# Replacements in an antibody Fv against a DUF2799 domain-containing protein

The target is a DUF2799 domain-containing protein from Vibrionales: MRKTIVVGLLIGLAGCAASTQQLAEDGDWSEIGYRDGLRGQTQRSYSALNKFGQANQADYDQGYLKGVAEYCNPDHAYQIGLSGFNYEGVCEGTEEAQRFRMEWQRGWADSNN

The starting Fv, numbered sequentially along each chain: VH: QVQLVQSGAEVKKPGSSVKVSCKASGGTPGSHHISWVRQAPGQGLEWMGWILPKIGRENYAQKFQGRVIITADESSNTAYMELNSLKSEDTAVYYCAKEGTGDTDTPDGPIPLALDIWGQGTMVTVSS VL: DIVLTQTPLSLPVSLGDQASISCRSSQSLLNSRGNTRLHWYLQKPGQSPKLLIYKASNRFSGVPDRFSGSGSGTDFTLKISRVEAEDLGVYFCSQVSFAPRATFGAGTKLELK

The predicted pose of the binder on its target:
């Protein structure tokens, strides 16, 4: 349903070439938001989104929250930390936040950082 | 048993691009890194980059930054490596490889970022 | 970047010999949890590399006990107590530092005299 749903169409195989600009031209602001959230990145500002075209903020925000909900799964947090990806705090305020942070920190400590 | 099966050999002209696929079967490798490593004829191994497919995040070796694009499609358990602006020096066998987990590994213990399963390799020849 | 220097680059042997291969790192590979992310691979002719030793001294599943790894910090050694024909090929050491970086030594070719 997530990234797999997004690429479940043949478009997903070209997904690495589907830039933010291309998604914006296609009007798929929810996908831009979903990718940002799934990657654990902070929300883009309205002005940043408008650089790609007339932004649909509501669609972006809805996609972003969906992506964050998937990112904030504590069962994945150890691997994220082990990979050396910084935790940007996007899970704070959720019920999962403390467990996510603890597992992320454990993975971070097991890496070579 | 997880297996990595790569797409077939390719012959390319300088300046073109190649996209190699790496399909995982016999398991769910989405929580592991998939690395891309190349080997020019008679040469050693050169790490190009990796992706964590579960969150779609990748990192690249500095040498390849700007020319390589690594992606994954979790629904099909397939990773991709695209190398642009090909030169004759890019003639090599390209491998994908899966890293082991660092947490729940069985008799071998944690093997974070060790490449325990390798694809068969894809020969890419760049010639005019 | 971390540089791994393997010696020798070519190691001629007779079957039954003991073989010893060195890997030296430009900086310590010990992580904050006391583990060393130094791995050894064997690439037999015409084959993909296969993991032999992980974290300096642990044999991977199915690897015969005639293989042993040792060392810590910057100096590492792979030993084969009695070389067999199936052991011929190129041995690579590898390190994994923080997520965006992994490097390999140049390789040591184990070959018959």
């Amino acid at each position: 349903m997530r990234k797999t749903i997004v690429v479940g169409l043949l478009i997903g195989l070209a997904g690495c070439a589907a830039s933010t600009q291309q998604l914006a031209e296609d009007g798929d602001w929810s996908e831009i938001g979903y990718r940002d959230g799934l990657r654990g990145q902070t929300q883009r500002s309205y002005s940043a989104l408008n650089k790609f075209g007339q932004a649909n903020q509501a669609d972006y925000d809805q996609g972003y929250l969906k992506g964050v909900a998937e990112y904030c799964n504590p069962d994945h947090a150890y691997q994220i930390g082990l990979s050396g990806f910084n935790y940007e705090g996007v899970c704070e305020g959720t019920e999962e936040a403390q467990r996510f942070r603890m597992e992320w920190q454990r993975g971070w400590a097991d890496s070579n950082n | 048993q997880v297996q990595l099966v790569q797409s077939g050999a390719e012959v390319k002209k300088p300046g073109s691009s190649v996209k190699v696929s790496c399909k995982a079967s016999g398991g769910t490798p989405g929580s592991h890194h998939i690395s891309w490593v190349r080997q020019a004829p008679g040469q050693g191994l050169e790490w190009m980059g990796w992706i964590l497919p579960k969150i779609g995040r990748e990192n690249y070796a500095q040498k390849f930054q700007g020319r390589v694009i690594i992606t994954a499609d979790e629904s099909s358990n397939t990773a991709y490596m695209e190398l642009n602006s090909l030169k004759s020096e890019d003639t090599a066998v390209y491998y994908c490889a899966k890293e082991g987990t660092g947490d729940t590994d069985t008799p071998d213990g944690p093997i974070p970022l060790a490449l325990d399963i390798w694809g068969q390799g894809t020969m890419v020849t760049v010639s005019s | 970047d971390i540089v791994l220097t393997q010696t020798p680059l070519s190691l001629p042997v007779s079957l039954g010999d003991q073989a010893s291969i060195s890997c030296r790192s430009s900086q310590s590979l010990l992580n904050s949890r006391g583990n060393t992310r130094l791995h050894w691979y064997l690439q037999k002719p015409g084959q993909s590399p296969k993991l032999l030793i992980y974290k300096a001294s642990n044999r991977f599943s199915g690897v015969p006990d005639r293989f042993s790894g040792s060392g810590s910090g910057t100096d590492f050694t792979l030993k084969i107590s009695r070389v067999e024909a199936e052991d011929l090929g190129v041995y690579f050491c590898s390190q994994v530092s923080f997520a965006p970086r992994a490097t390999f030594g140049a390789g040591t070719k184990l070959e018959l005299k």

All structures and changes in binding described here are computational predictions, not laboratory measurements.

## Heavy G56V and light S32D

Relative to the starting Fv, the initial reference, heavy G56V with light S32D is predicted to be strongly damaging. Heavy V56 keeps the backbone hydrogen bond to target R39, but light D32 loses the serine's bond to the target A109 backbone. The Fv shifts, also breaking the bond between heavy S31 and target Q79.

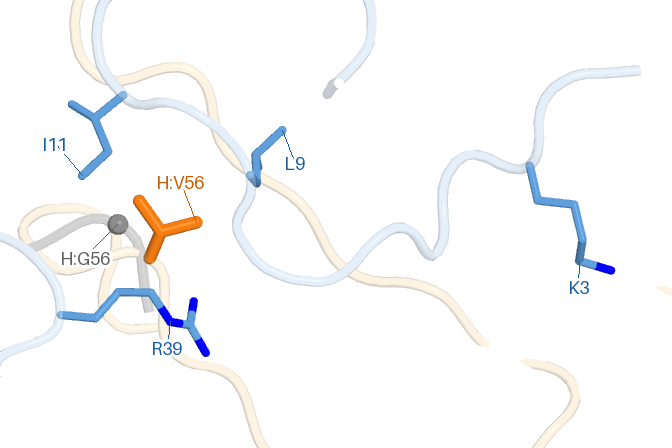
Heavy G56V with target K3, L9, I11 and R39, showing the old residue in gray, the new in orange and the target in blue. Each close-up shows one of several predicted models, with close polar atoms joined by dashes; the text follows the consensus of the predictions, so the two can differ.

## Heavy I55Y and G56S, light R33E and F98W

Combining heavy I55Y and G56S with light R33E and F98W makes predicted affinity fall steeply. The variant cannot be placed reliably, so its contacts are unknown. In the reference, light R33 forms a salt bridge with target D110, which a glutamate would plausibly repel.

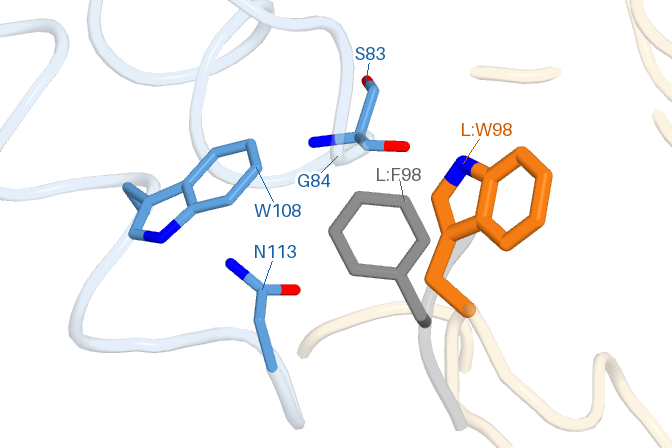
Light F98W overlaid on the reference pose, with target S83, G84, W108 and N113.

## Heavy G56D and light R37K

Heavy G56D with light R37K is predicted to be advantageous, and this variant becomes the reference. Heavy D56 keeps the backbone hydrogen bond to target R39 and adds a salt bridge to it, which glycine cannot offer. Light K37 trades the arginine's bond to the target D110 backbone for bonds to target N113 and the S111 backbone, and rests against S111. As the Fv shifts, heavy R57 no longer holds its positive charge close to target R39. Better charge pairing may explain the gain, but the replacements are not tested separately.

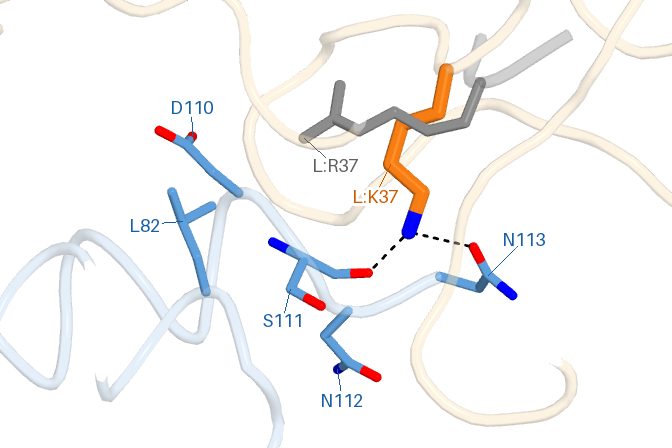
Light R37K with target L82 and D110 to N113.

## Heavy W50F and R57W

With heavy W50F and R57W, predicted affinity decreases sharply. Heavy W50 lies against target S83, which the smaller phenylalanine only grazes. Heavy W57 still packs against target R39 and F85 but lacks the arginine's hydrogen bond to the R39 backbone. Either loss could underlie the result.

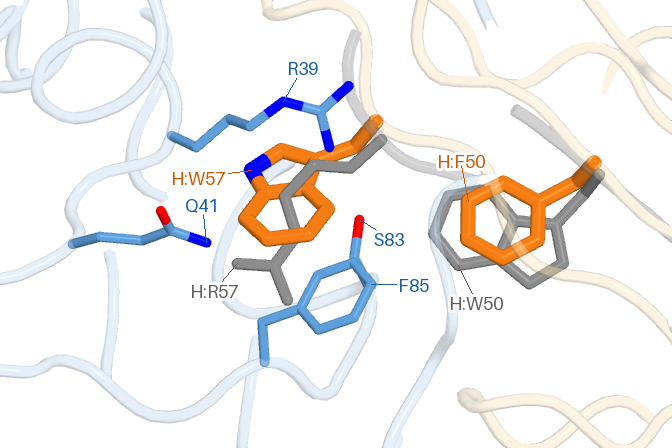
Heavy R57W and W50F with target R39, Q41, S83 and F85.

## Heavy S31K and light K37F

The variant carrying heavy S31K and light K37F comes out far behind in the prediction, with no dependable binding mode. Heavy S31 has little contact to lose, whereas light K37 donates hydrogen bonds to target S111 and N113. A phenyl ring cannot do so, making it the likelier cause.

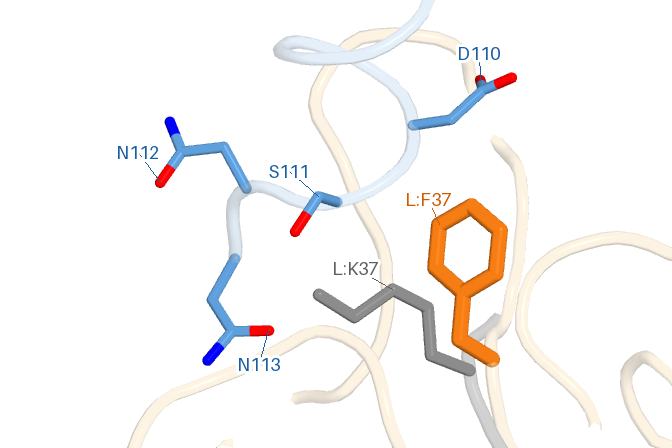
Light K37F superimposed on the reference pose, with target D110 to N113.

## Heavy T104N, light N31Q, F98Y and R101T

Heavy T104N with light N31Q, F98Y and R101T is predicted to destabilize the complex greatly. The Fv docks differently, and the hydrogen bonds from light N31 and R101 to the backbones of target D110 and L82 disappear. Light F98 nestles among target G84, W108, S111 and N112, but the tyrosine meets target Q54 instead. Heavy position 104 has no lasting contact in either model.

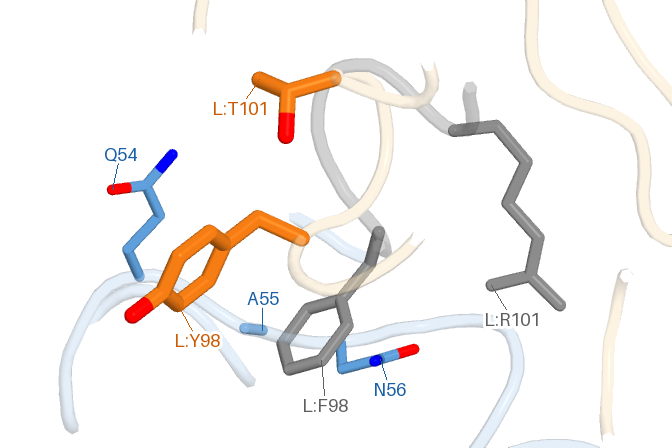
Light F98Y and R101T with target Q54, A55 and N56, the reference overlaid on the new pose.

## Heavy R57G and L113V

Heavy R57G and L113V together are predicted to be severely damaging. Glycine gives up the arginine's hydrogen bond and packing with target R39 and scarcely reaches target F85. Heavy L113 covers target L82 and S111, while valine only brushes L82. Both positions appear to need the reach of the original side chain.

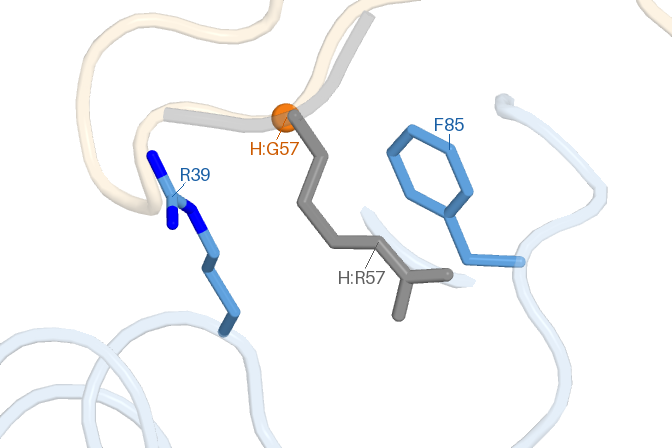
Heavy R57G with target R39 and F85.

## Heavy L52M, R57E, T104Y and L113R

When heavy L52M, R57E, T104Y and L113R are combined, predicted affinity falls markedly, and no trustworthy complex emerges. The replacements alter the packing of heavy L52 against target Q79 and I80, remove the arginine bonded to target R39, and put a charge where leucine meets the nonpolar target L82. Their effects cannot be separated.

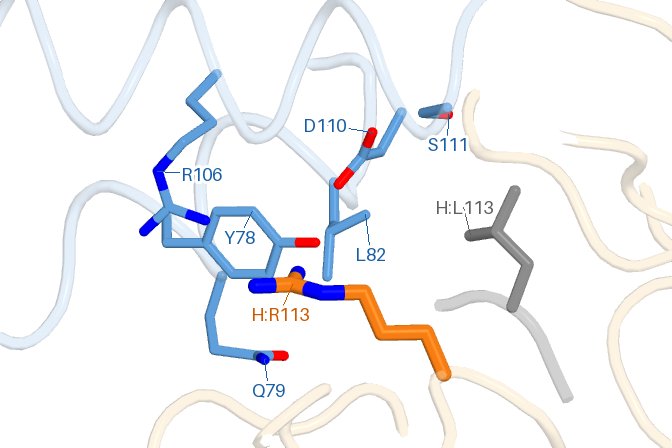
Heavy L113R laid onto the reference pose, with target Y78, Q79, L82, R106, D110 and S111.

## Heavy T28K and T104S

Heavy T28K with T104S is predicted to be tolerated, with essentially no change, and the reference is kept. Neither position contacts the target consistently before or after replacement, which probably explains the neutral result.

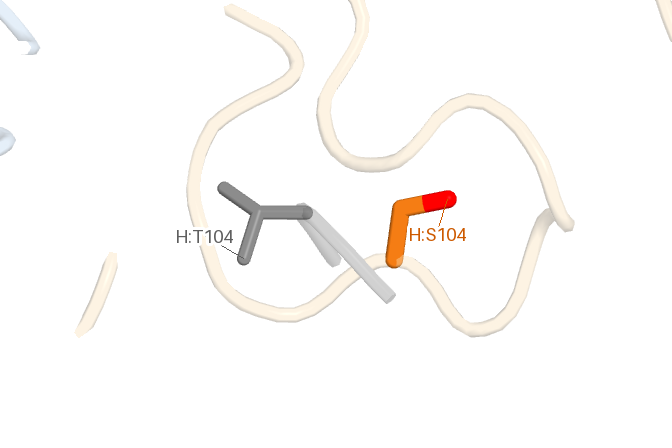
Heavy T104S, the reference overlaid on the new pose, with no target residue near enough to draw.

## Heavy I55Y, E58D, G100N and P110V

The combination of heavy I55Y, E58D, G100N and P110V comes out far behind in the prediction, and its placement is uncertain. Of these positions, only heavy I55 is closely engaged in the reference, against target Y71, I80 and F85. Both variants containing I55Y lack a reliable pose, hinting that tyrosine is too bulky for this hydrophobic patch, although neither isolates it.

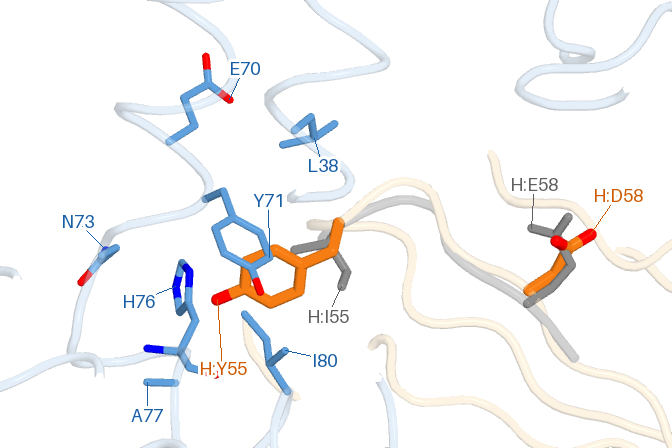
Heavy I55Y and E58D overlaid on the reference pose, with target residues including Y71, H76 and I80.

## Heavy P112A, light L30Y, N31D and F98Q

With heavy P112A and light L30Y, N31D and F98Q, predicted affinity decreases. Light D31 loses the hydrogen bond to the target D110 backbone and brings a negative charge near that acidic residue. Light Q98 retains almost none of the phenylalanine's packing, heavy A112 lets go of target L82, and light Y30 finds no stable partner. Repulsion and lost packing probably both contribute.

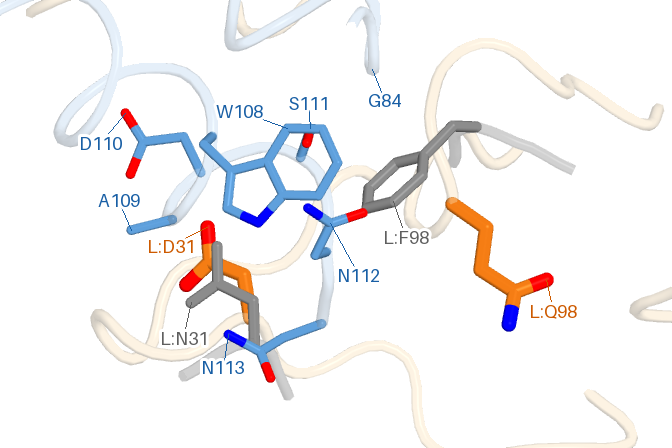
Light N31D and F98Q with target G84 and W108 to N113.

## Heavy D56G and P110G, light S32I and K37R

Heavy D56G and P110G with light S32I and K37R are predicted to destabilize the complex. Heavy G56 forfeits the salt bridge to target R39, whose charge again lies near heavy R57. Light R37 keeps the lysine's hydrogen bonds, and heavy position 110 stays unengaged. Light I32 gains packing against target W108, A109, N112 and N113 and a backbone bond to N112, apparently too little to offset the poorer charge pairing.

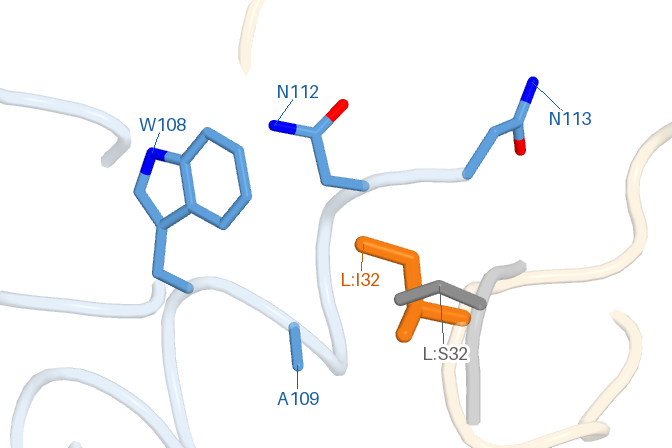
Light S32I with target W108, A109, N112 and N113.

## Heavy H33F and D56G, light K37R and S97T

For heavy H33F and D56G with light K37R and S97T, predicted affinity falls a long way. The salt bridge to target R39 is again lost, and heavy F33 keeps contact with target S83 but not the histidine's hydrogen bond to target Q79. Light R37 bonds to the target D110 backbone instead of S111 and N113, while light T97 only skims target S111. These polar losses may add up.

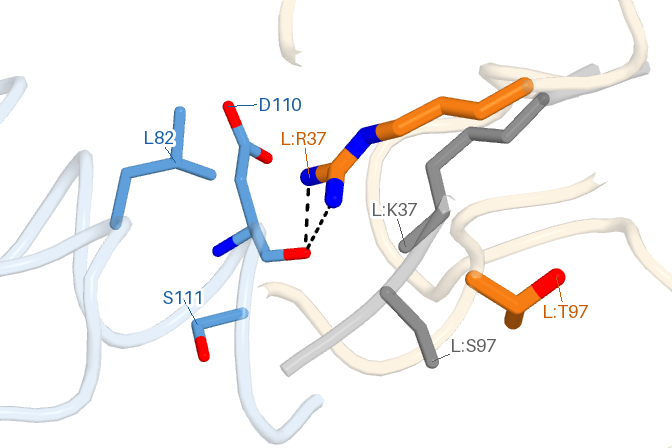
Light K37R and S97T with target L82, D110 and S111, the reference overlaid on the new pose.

## Heavy H33F and R57F, light S32N and F98L

Heavy H33F and R57F with light S32N and F98L are predicted to be highly damaging. With no credible model of the complex, only the old contacts offer clues. Phenylalanines cannot make the side-chain hydrogen bonds that heavy H33 and R57 form with target Q79 and R39, and leucine may fill the site of light F98 poorly.

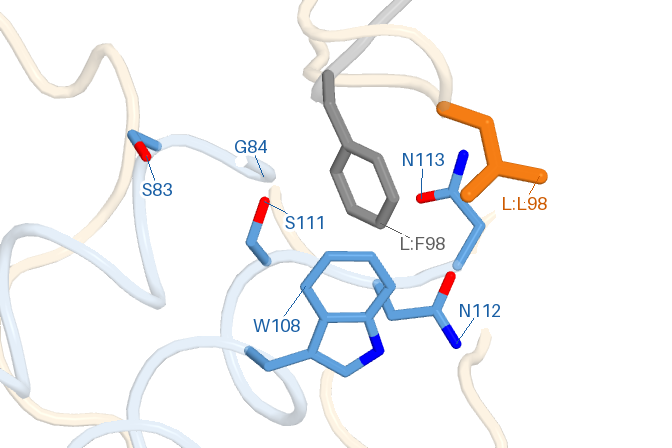
Light F98L superimposed on the reference pose, with target residues including G84, W108, S111 and N112.

## Heavy H33I, K54F and D108G, light S32R

With heavy H33I, K54F and D108G and light S32R, predicted affinity rises, and this variant becomes the reference. Heavy F54 extends the lysine's contact with target H76 to Q79 and I80, a partly nonpolar helical surface that can suit an aromatic ring. Where serine makes only glancing contact, light R32 packs against target A109 and N112, pairs with them backbone to backbone, and bonds to the target N113 backbone.

Heavy I33 stays against target S83 but loses the bond to Q79, so that bond seems dispensable here. Heavy position 108 has no persistent contact before or after. In the shifted pose, heavy D103 gains a salt bridge to target R106 and heavy L113 reaches target D110, while heavy P112 leaves target L82. No single replacement can be credited.

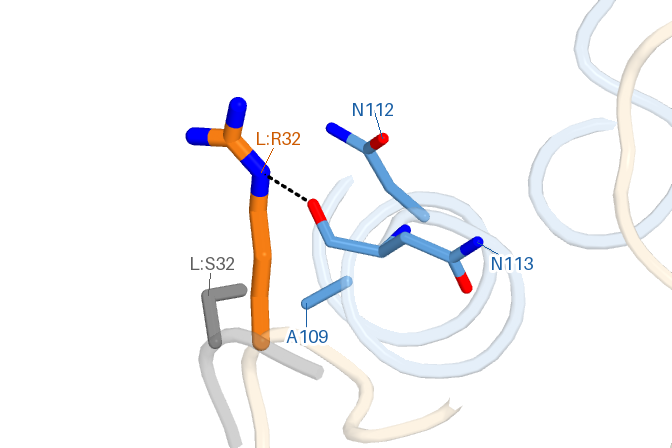
Light S32R with target A109, N112 and N113.

## Heavy L113I and light R33Y

Heavy L113I with light R33Y comes out behind the new reference in the prediction. Isoleucine loses the leucine's packing against target L82, D110 and S111. Light Y33 hydrogen-bonds to target D110 but cannot reproduce the arginine's salt bridge. The Fv shifts and heavy D103 loses its bridge to target R106, suggesting a looser electrostatic hold on this helix.

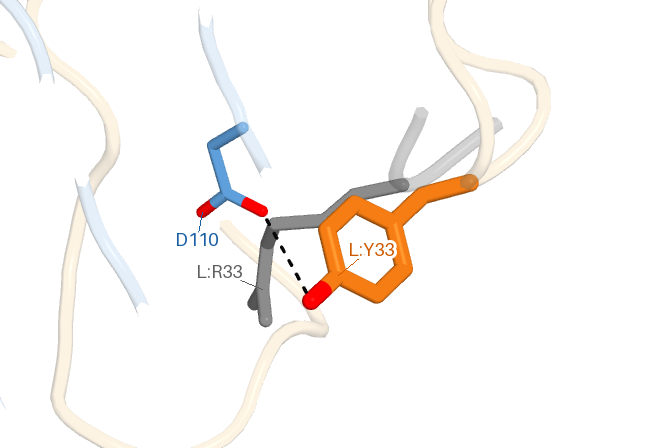
Light R33Y with target D110, the reference overlaid on the new pose.

## Heavy L52Y and L113I

Heavy L52Y with L113I is predicted to be damaging. Tyrosine preserves the leucine's contacts with target Q79 and I80, but heavy F54 loses its own, perhaps displaced by the larger neighbor. Heavy I113 retains only target L82. Its reduced contact in both variants suggests that branching close to the backbone fits poorly here, as with valine.

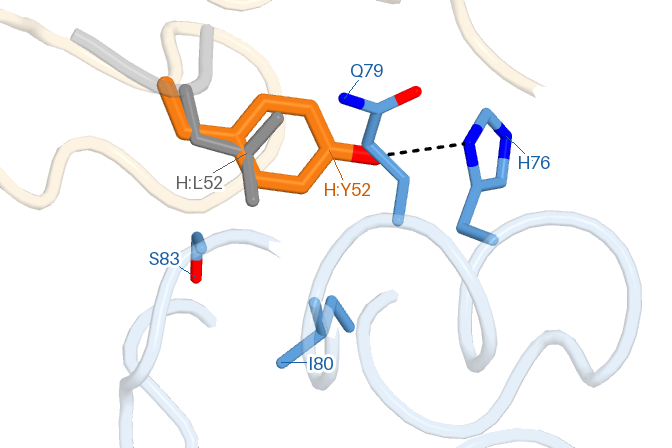
Heavy L52Y with target H76, Q79, I80 and S83.

## Heavy H33I, K54F, G56D and D108G, light S32R and R37K

The best design carries these six replacements, has a confidently modelled interface, and comes out far ahead of the starting Fv in the prediction.

Its sequence: VH: QVQLVQSGAEVKKPGSSVKVSCKASGGTPGSHIISWVRQAPGQGLEWMGWILPFIDRENYAQKFQGRVIITADESSNTAYMELNSLKSEDTAVYYCAKEGTGDTDTPGGPIPLALDIWGQGTMVTVSS VL: DIVLTQTPLSLPVSLGDQASISCRSSQSLLNRRGNTKLHWYLQKPGQSPKLLIYKASNRFSGVPDRFSGSGSGTDFTLKISRVEAEDLGVYFCSQVSFAPRATFGAGTKLELK

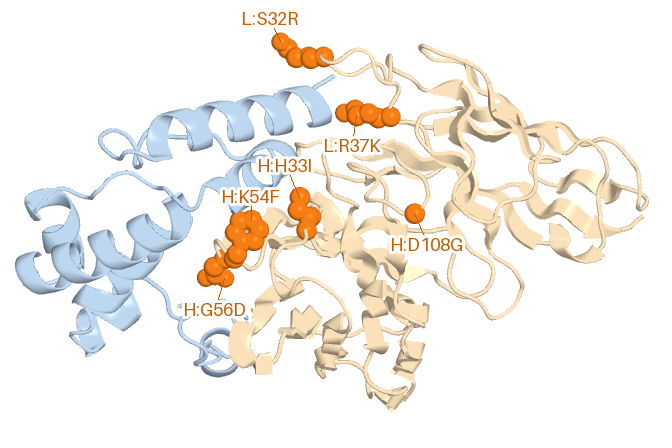
The final complex, with the target pale blue, the Fv pale orange and side chains that differ from the start as orange spheres.

The predictions favor a binder that complements the target's charges: an acid at heavy 56 for target R39, an acid at heavy 103 for target R106, and arginine at light 33 for target D110. Arginine is also favored at heavy 57 despite the like charge of target R39, probably because it bonds to that residue's backbone and packs against target F85.

Along target Y71 to S83, the favored surface is largely hydrophobic, comprising heavy I33, W50, L52, F54, I55 and L113. At the target's C-terminal end, the predictions favor phenylalanine at light 98 for packing, with light N31, R32 and K37 supplying hydrogen bonds, mostly to the target backbone.

The predictions disfavor acids facing target D110, removal of heavy D56 or R57, beta-branched residues at heavy 113, tyrosine at heavy 52 or 55, and replacement of light F98. Because every variant combines replacements, each of these preferences remains an inference.